Fitting a helical minibinder to a mycobacterial beta sheet

A beta sheet that mixes nonpolar side chains with arginines and glutamates poses a chemical problem: a binder has to cover the greasy patches while leaving each charge either a partner or access to water. The target here, the alanine, arginine and proline rich protein from Mycobacteriaceae, presents such a surface to a 79-residue minibinder. All structures and binding outcomes below are computed predictions, not measurements.

Target sequence: MAFADAALRRVLEVIDRRRPVTQLRPLITPALTDTVLGLSRVPQSAAARLRRVRLRMVDGDDGPAAEVFGTYTRGPRVRAIAARITQEGERWRIVALEIG

Starting binder sequence: LREVMEEARREVKDPGVVRMLEFIYREAEEIAGGNLDDAENFGAVLETAAKVFGAPEIEKFVRLFLEAVREMKREAAHN

Predicted structure:
Amino acid sequence: MAFADAALRRVLEVIDRRRPVTQLRPLITPALTDTVLGLSRVPQSAAARLRRVRLRMVDGDDGPAAEVFGTYTRGPRVRAIAARITQEGERWRIVALEIG
Amino acid sequence: LREVMEEARREVKDPGVVRMLEFIYREAEEIAGGNLDDAENFGAVLETAAKVFGAPEIEKFVRLFLEAVREMKREAAHN
């Protein structure tokens, strides 16, 4: 749980240009780094704040994986966020990401 | 929304899936109480995520939650 919460907060902060992508890059795949940078080019009307997330452990091809579903806010609006994370050795990484 | 969650409790055997659907249901209900467009967006994004993640039971019931939200929007939009 702690990794998912921290990683998704960093994703949102990078999209908002409140955090350098270098602090996110070790937590996500290279393909997702490009995706997040693309999203950061779009001006945002309000800061994103992670609201609630829930994690479900699943079996992955290379060991433990998890599905993360949740919400974040921008001002009065509530939006969806979801990710798949996998454990690679002792570290976790986001390998799939859906942001509403 | 409640009816969809009641069906999920009857049909889904994996308690981890049930707990995730309970979370999703409670989020959808809270959001719909404030903004039905946000609730629809929530359902649509999570349906896509469940497809991509390969989680068919979550996908099924998220789709049903999304359909219920759309019905709520239609009822709110009548003359």

The binder meets the sheet mainly through its second and third helices and the loop after the third. Its Met20 and Leu46 lie against target Phe69, Phe42 and Val45 cover target Ala80, and Glu27 and Glu30 pair with target Arg51 and Arg52. Each design makes swaps in the template, meaning the best binder so far, and is compared with it. Swaps always refer to binder residues.

The first design, p.Phe23Asp + p.Val45Leu, is predicted to impair binding. Phe23 in helix 2 lies across target Arg52, Val53, Arg54 and Gly70, whereas aspartate keeps only Arg54, forming a salt bridge. Leu45 in helix 3 adds contact with target Ile81 and Ile99. Losing the ring's coverage may outweigh these gains, and the starting binder remains the template.

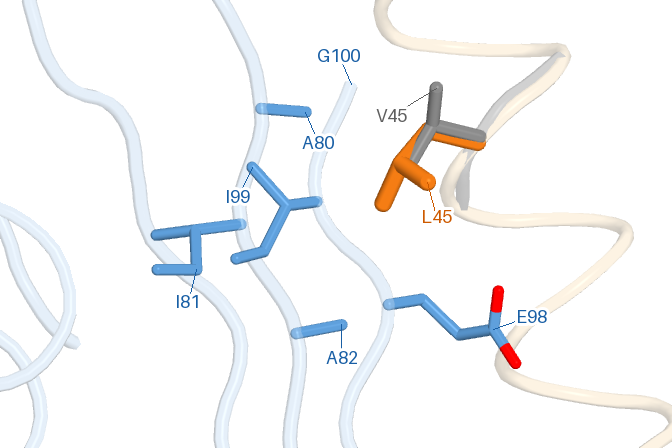
Binder swap p.Val45Leu near target Ala80, Ile81, Glu98 and Ile99, with the old side chain gray, the new one orange and target residues blue. Only one of the repeated predictions is pictured each time, with dashes for its possible hydrogen bonds; only those that persist from model to model count as bonds in the text.

With p.Leu1Met + p.Val17Ile, computed binding goes up. Position 1 has no lasting contact with the target in either form, and Ile17 rests on target Arg56 as valine does. Its extra carbon may cover the arginine's nonpolar stem better, though the contacts show no clear cause. Both swaps enter the template.

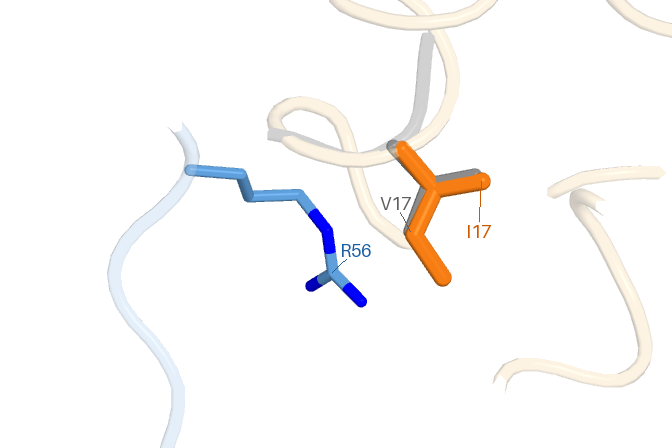
Binder swap p.Val17Ile beside target Arg56.

The pair p.Phe23Asp + p.Gly54Phe is predicted to improve binding. Asp23 again covers less than the ring, touching target Arg54 and Phe69. In the loop, Phe54 reaches target Glu67 and Val68, where glycine holds no contact. Since Asp23 also appears in an unfavorable design, the new ring is the likelier source of the gain, but it is never tested alone. Both swaps are carried forward.

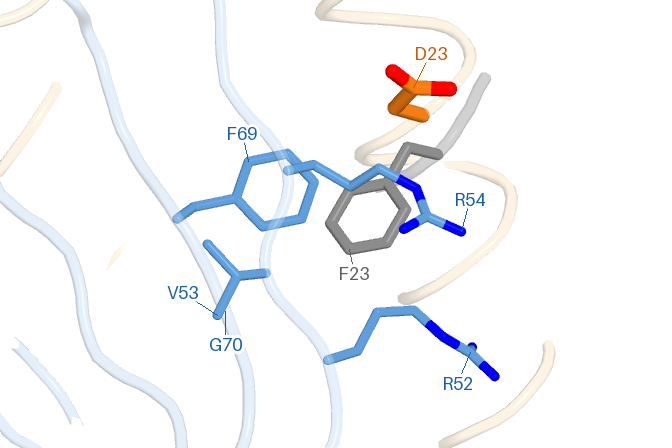
Binder swap p.Phe23Asp with target Arg52, Val53, Arg54, Phe69 and Gly70.

Next, p.Met20Phe + p.Val45Leu raises computed binding. Phe20 keeps methionine's contacts with target Arg56, Glu67 and Phe69 and adds Leu55. Leu45 extends valine's reach to target Ile99 and Gly100. Larger nonpolar side chains plausibly fill the interface better, offsetting lost hydrogen bonds to target Ala80 and Arg84. The credit belongs to the pair, and both join the template.

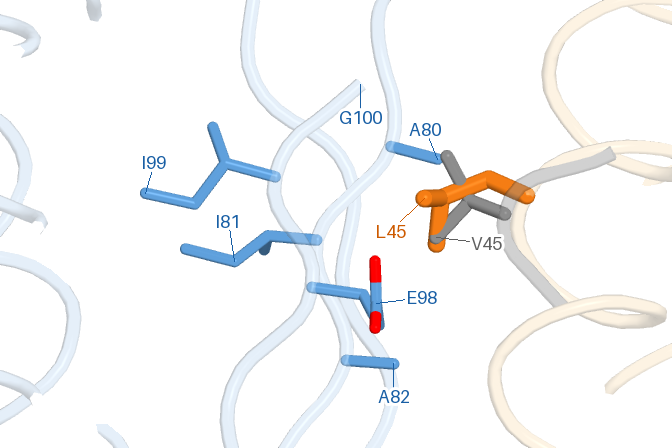
Binder swap p.Val45Leu among target Ala80, Ile81, Glu98, Ile99 and Gly100.

After p.Ala49Ser + p.Ile58Val, computed binding is essentially unchanged. Serine, like alanine, only grazes target Ala82 and Glu98, and shortening Ile58 removes a faint contact with target Arg56 and Glu67. Little seems to be at stake in either swap, and the template stays.

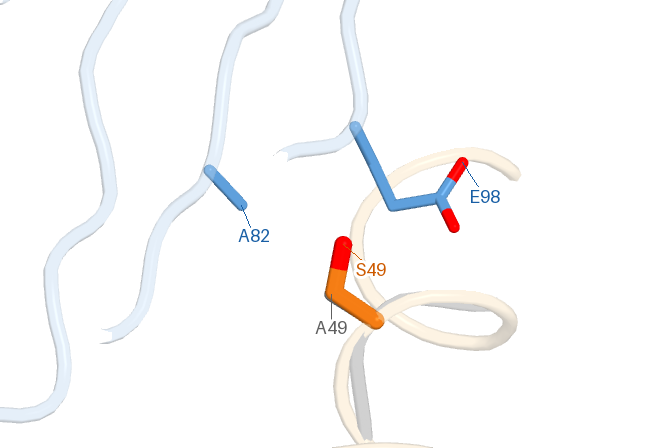
Binder swap p.Ala49Ser near target Ala82 and Glu98.

The design p.Gly33Ala + p.Ala77Arg leaves predicted binding about level. These binder positions, in helices 2 and 4, do not engage the target before or after. Alanine generally suits a helix better than glycine, but no benefit shows here, and neither swap is kept.

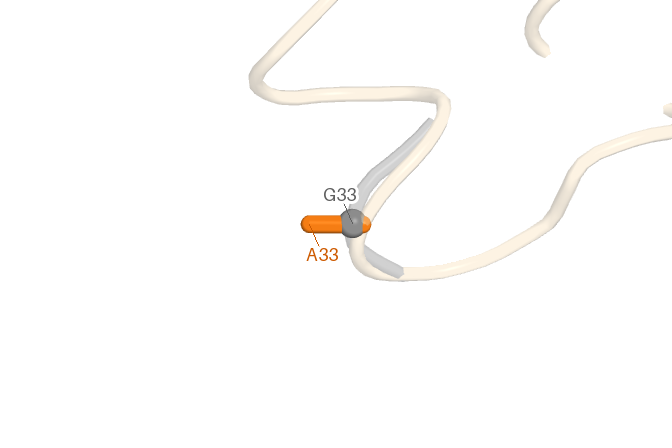
Binder swap p.Gly33Ala, with no target residue near enough to draw.

With p.Phe20Val + p.Phe53Tyr, computed binding goes down sharply. Val20 retains target Arg56 but loses Leu55, Glu67 and Phe69. In the loop, Tyr53 gives up target Ala82 and Leu97, perhaps shifting to accommodate its hydroxyl. Two nonpolar patches shrink together, so either may drive the loss. The template is retained.

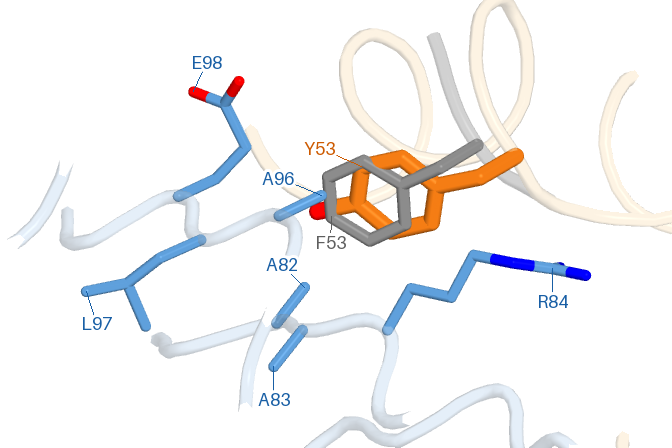
Binder swap p.Phe53Tyr against target Ala82, Arg84, Ala96, Leu97 and Glu98.

Introducing p.Gly16Thr + p.Thr48His makes little difference to computed binding. Thr16 forms a hydrogen bond with target Arg56, which glycine scarcely reaches, and His48 adds a hydrogen bond to the existing contact with target Glu98. Binder Asp14 also gains a salt bridge to target Arg56. Such polar bonds replace bonds to water, which may explain the lack of net gain. The swaps are set aside.

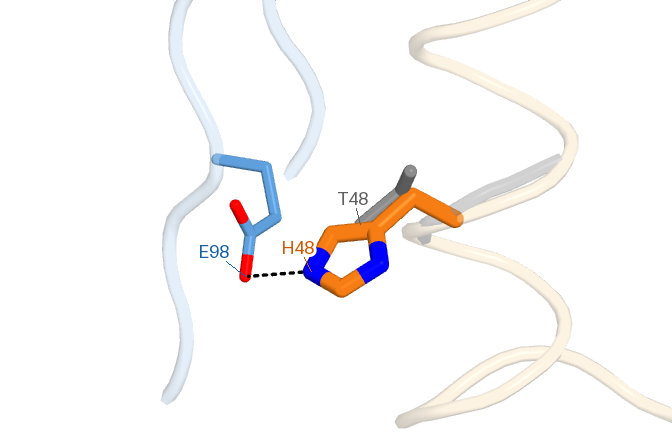
Binder swap p.Thr48His beside target Glu98.

For p.Glu30Tyr + p.Ala49His, predicted binding holds steady. Tyr30 leans on target Arg51 but forfeits glutamate's salt bridges to Arg51 and Arg52. His49 covers far more than alanine, meeting target Ala82, Ala83, Ala96 and Glu98 and hydrogen bonding to the Ala83 backbone. Gain and loss may cancel, or both may be small. The template does not change.

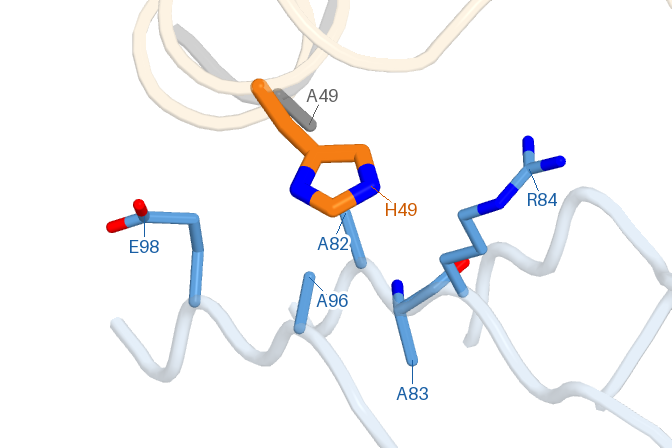
Binder swap p.Ala49His with target Ala82, Ala83, Ala96 and Glu98.

The combination p.Phe20Asn + p.Ile58Glu is predicted to impair binding severely. Small, polar Asn20 keeps only target Arg56 from the ring's former partners. Glu58 forms a salt bridge with that arginine but also sits near the like charge of target Glu67, and the binder loop loses its backbone hydrogen bond to Glu67. Lost packing and repulsion probably both contribute, and the design is dropped.

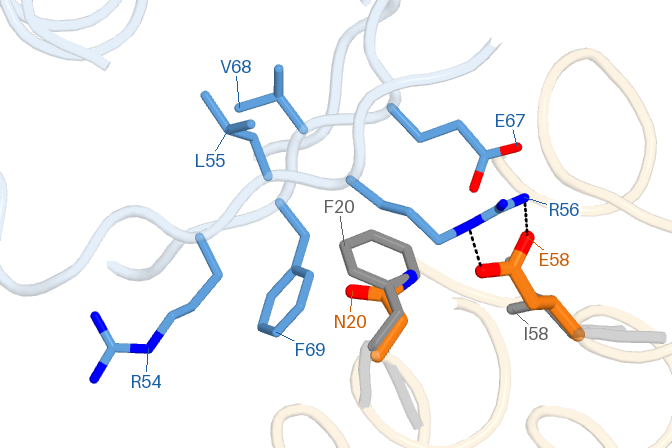
Binder swaps p.Phe20Asn + p.Ile58Glu near target Leu55, Arg56, Glu67 and Phe69.

Under p.Leu45Met + p.Ala49Met, computed binding falls steeply. Met45 picks up target Arg79 but abandons leucine's contacts with Ile81, Glu98 and Ile99. Met49 now lies on target Ile81, Ala82 and Glu98. Two long side chains a helical turn apart may compete for space that leucine and alanine share comfortably. Neither is adopted.

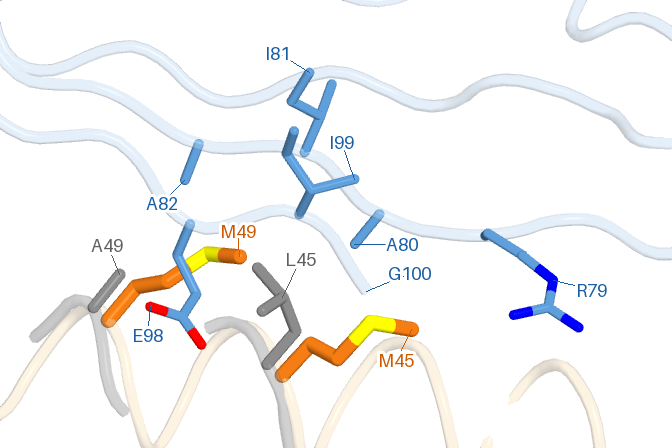
Binder swaps p.Leu45Met + p.Ala49Met over target Arg79 to Ala82 and Glu98 to Gly100.

The swaps p.Glu30Asp + p.Ala55Glu have no clear effect on predicted binding. The shorter Asp30 keeps the salt bridge to target Arg51 and loses the one to Arg52. Binder position 55 bonds to target Glu67 through its backbone, which probably explains why a different side chain is tolerated. The template stands.

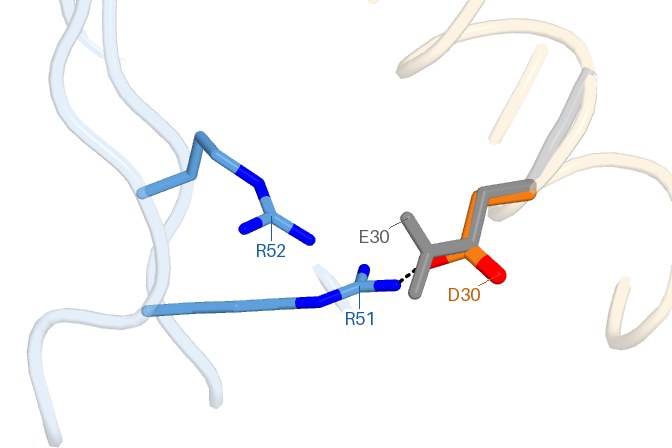
Binder swap p.Glu30Asp facing target Arg51 and Arg52.

With p.Ile24Leu + p.Phe42His, computed binding goes down by a wide margin. Leu24 touches target Phe69 just as isoleucine does. His42, however, keeps only target Ala80, losing Phe69 and Thr71, and binder Glu27 loses its hydrogen bond to Thr71. The smaller, more polar ring is the likelier cause, although it is not isolated. Both swaps are discarded.

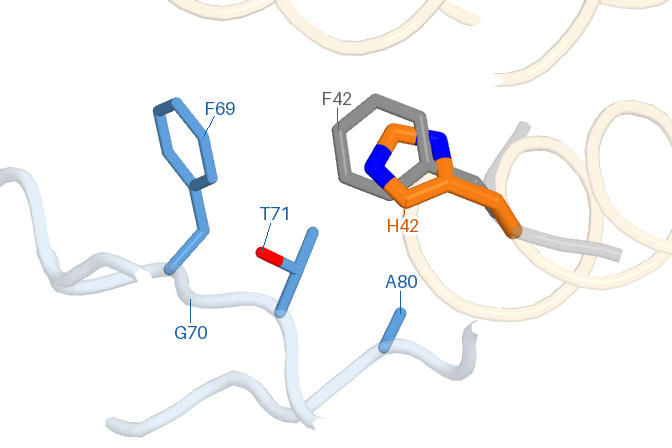
Binder swap p.Phe42His among target Phe69, Gly70, Thr71 and Ala80.

The design p.Gly16Ala + p.Ile58Met is predicted to impair binding. Ala16 makes firmer contact with target Arg56 than glycine, while Met58 still brushes target Glu67 but no longer Arg56. These small shifts do not explain the decline. The template is kept.

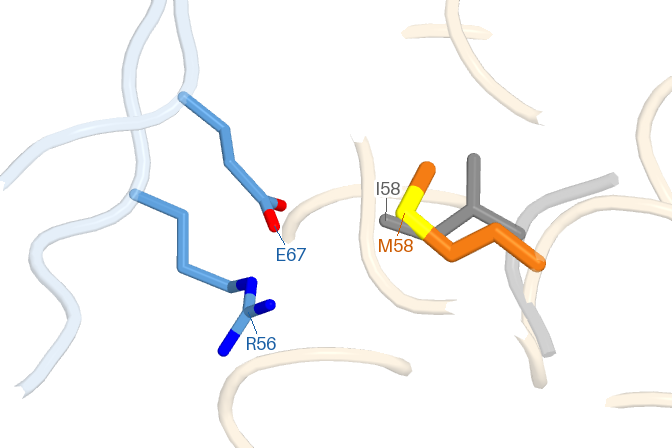
Binder swap p.Ile58Met near target Arg56 and Glu67.

Making p.Asp37Glu + p.Leu45Gly lowers computed binding. Position 37 loses only a marginal contact with target Arg77. Gly45 skims target Ala80 and Glu98 and leaves the rest of leucine's patch uncovered. Missing nonpolar bulk and glycine's tendency to loosen helices are both plausible reasons, and the swaps go no further.

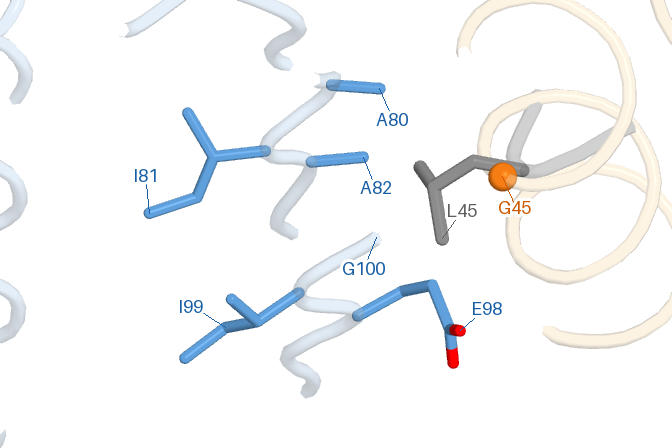
Binder swap p.Leu45Gly above target Ala80, Ile81, Glu98, Ile99 and Gly100.

For p.Phe20Ile + p.Glu30Gln, predicted binding drops heavily. The template's ring on target Phe69 and its acid beside target Arg51 and Arg52 are both replaced, but the complex cannot be modelled reliably, so no new contacts can be read. Since position 30 accepts tyrosine or aspartate in other designs, suspicion falls on the loss of Phe20. The template is unchanged.

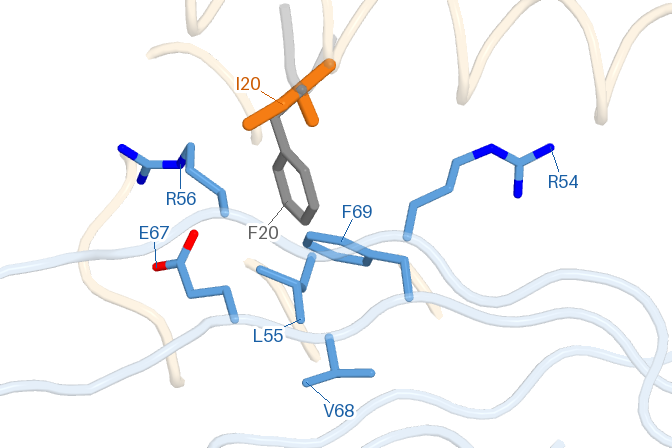
Binder swap p.Phe20Ile with target Leu55, Arg56, Glu67 and Phe69.

The pair p.Ile17Asp + p.Asp23Thr is predicted to impair binding greatly. Asp17 trades nonpolar contact with target Arg56 for a salt bridge, while Thr23 keeps target Phe69 but loses Arg54. The new ion pair may not repay the cost of stripping water from aspartate, and removing the acid near Arg54 may also matter. Neither swap is carried forward.

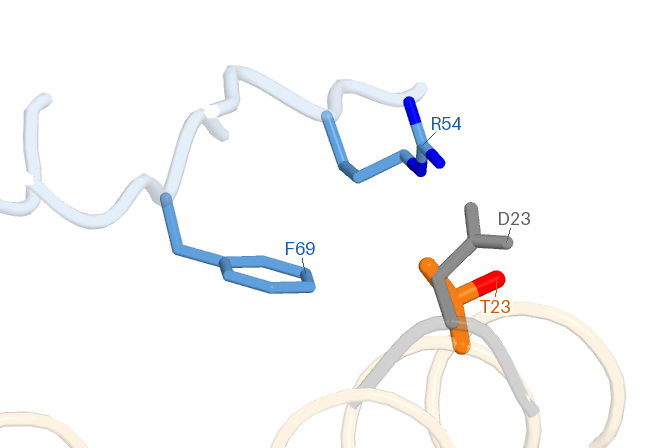
Binder swap p.Asp23Thr beside target Arg54 and Phe69.

With p.Gly16Asp + p.Ile31Phe, computed binding goes far down. Asp16 settles against target Arg56, and Phe31 touches target Val78 as isoleucine does. Nearby, binder Glu27 exchanges its salt bridge to target Arg51 for one to Arg54, and binder Arg26 comes close to that same positive Arg54. The bulkier ring may displace helix 2, though Asp16 could share the blame. The template stays.

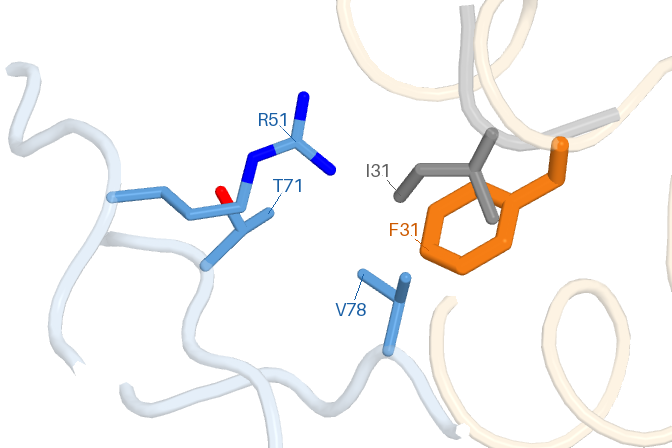
Binder swap p.Ile31Phe near target Arg51, Thr71 and Val78.

The best binder overall is the fourth design, carrying p.Leu1Met + p.Val17Ile + p.Met20Phe + p.Phe23Asp + p.Val45Leu + p.Gly54Phe. Its computed binding is far better than that of the start, and its interface is predicted with confidence.

Best binder sequence: MREVMEEARREVKDPGIVRFLEDIYREAEEIAGGNLDDAENFGALLETAAKVFFAPEIEKFVRLFLEAVREMKREAAHN

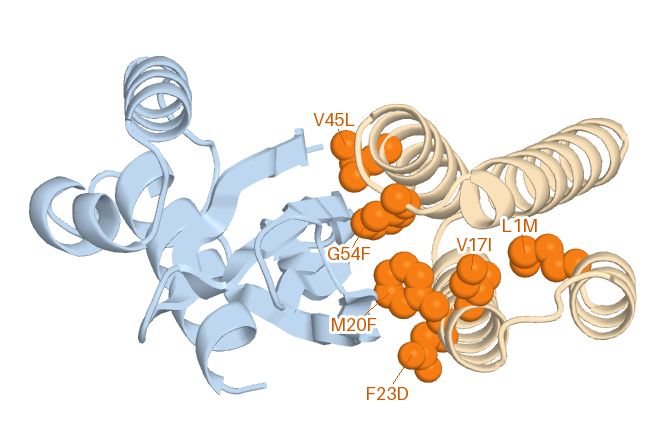
The whole complex, with the target pale blue, the binder pale orange and the side chains that differ from the start as orange spheres.

For this target, the predictions favor broad nonpolar coverage of the sheet, although paired swaps make each position's role an inference. Binder positions 20 and 42 prefer phenylalanine against target Phe69, supported by binder Ile24 and Leu46. Position 45 suits leucine spanning target Ala80, Ile81 and Glu98 to Gly100. In the binder loop, Phe53 covers the area around target Ala82 and Ala96, and Phe54 covers target Glu67 and Val68. Isoleucines at binder positions 17 and 31 fit against target Arg56 and Val78.

Around this core, the favored model places binder Asp23, Glu27 and Asp38 beside target arginines, while position 30 is more forgiving and extra hydrogen bonds from 16 and 48 bring no clear predicted gain. The predictions argue against small or polar replacements at 20 and 42, glycine at 45, methionines at both 45 and 49, and, more tentatively, an acid at 17 or 58 or a bulky ring at 31. On this surface, they favor preserving close nonpolar packing over trading it for another salt bridge.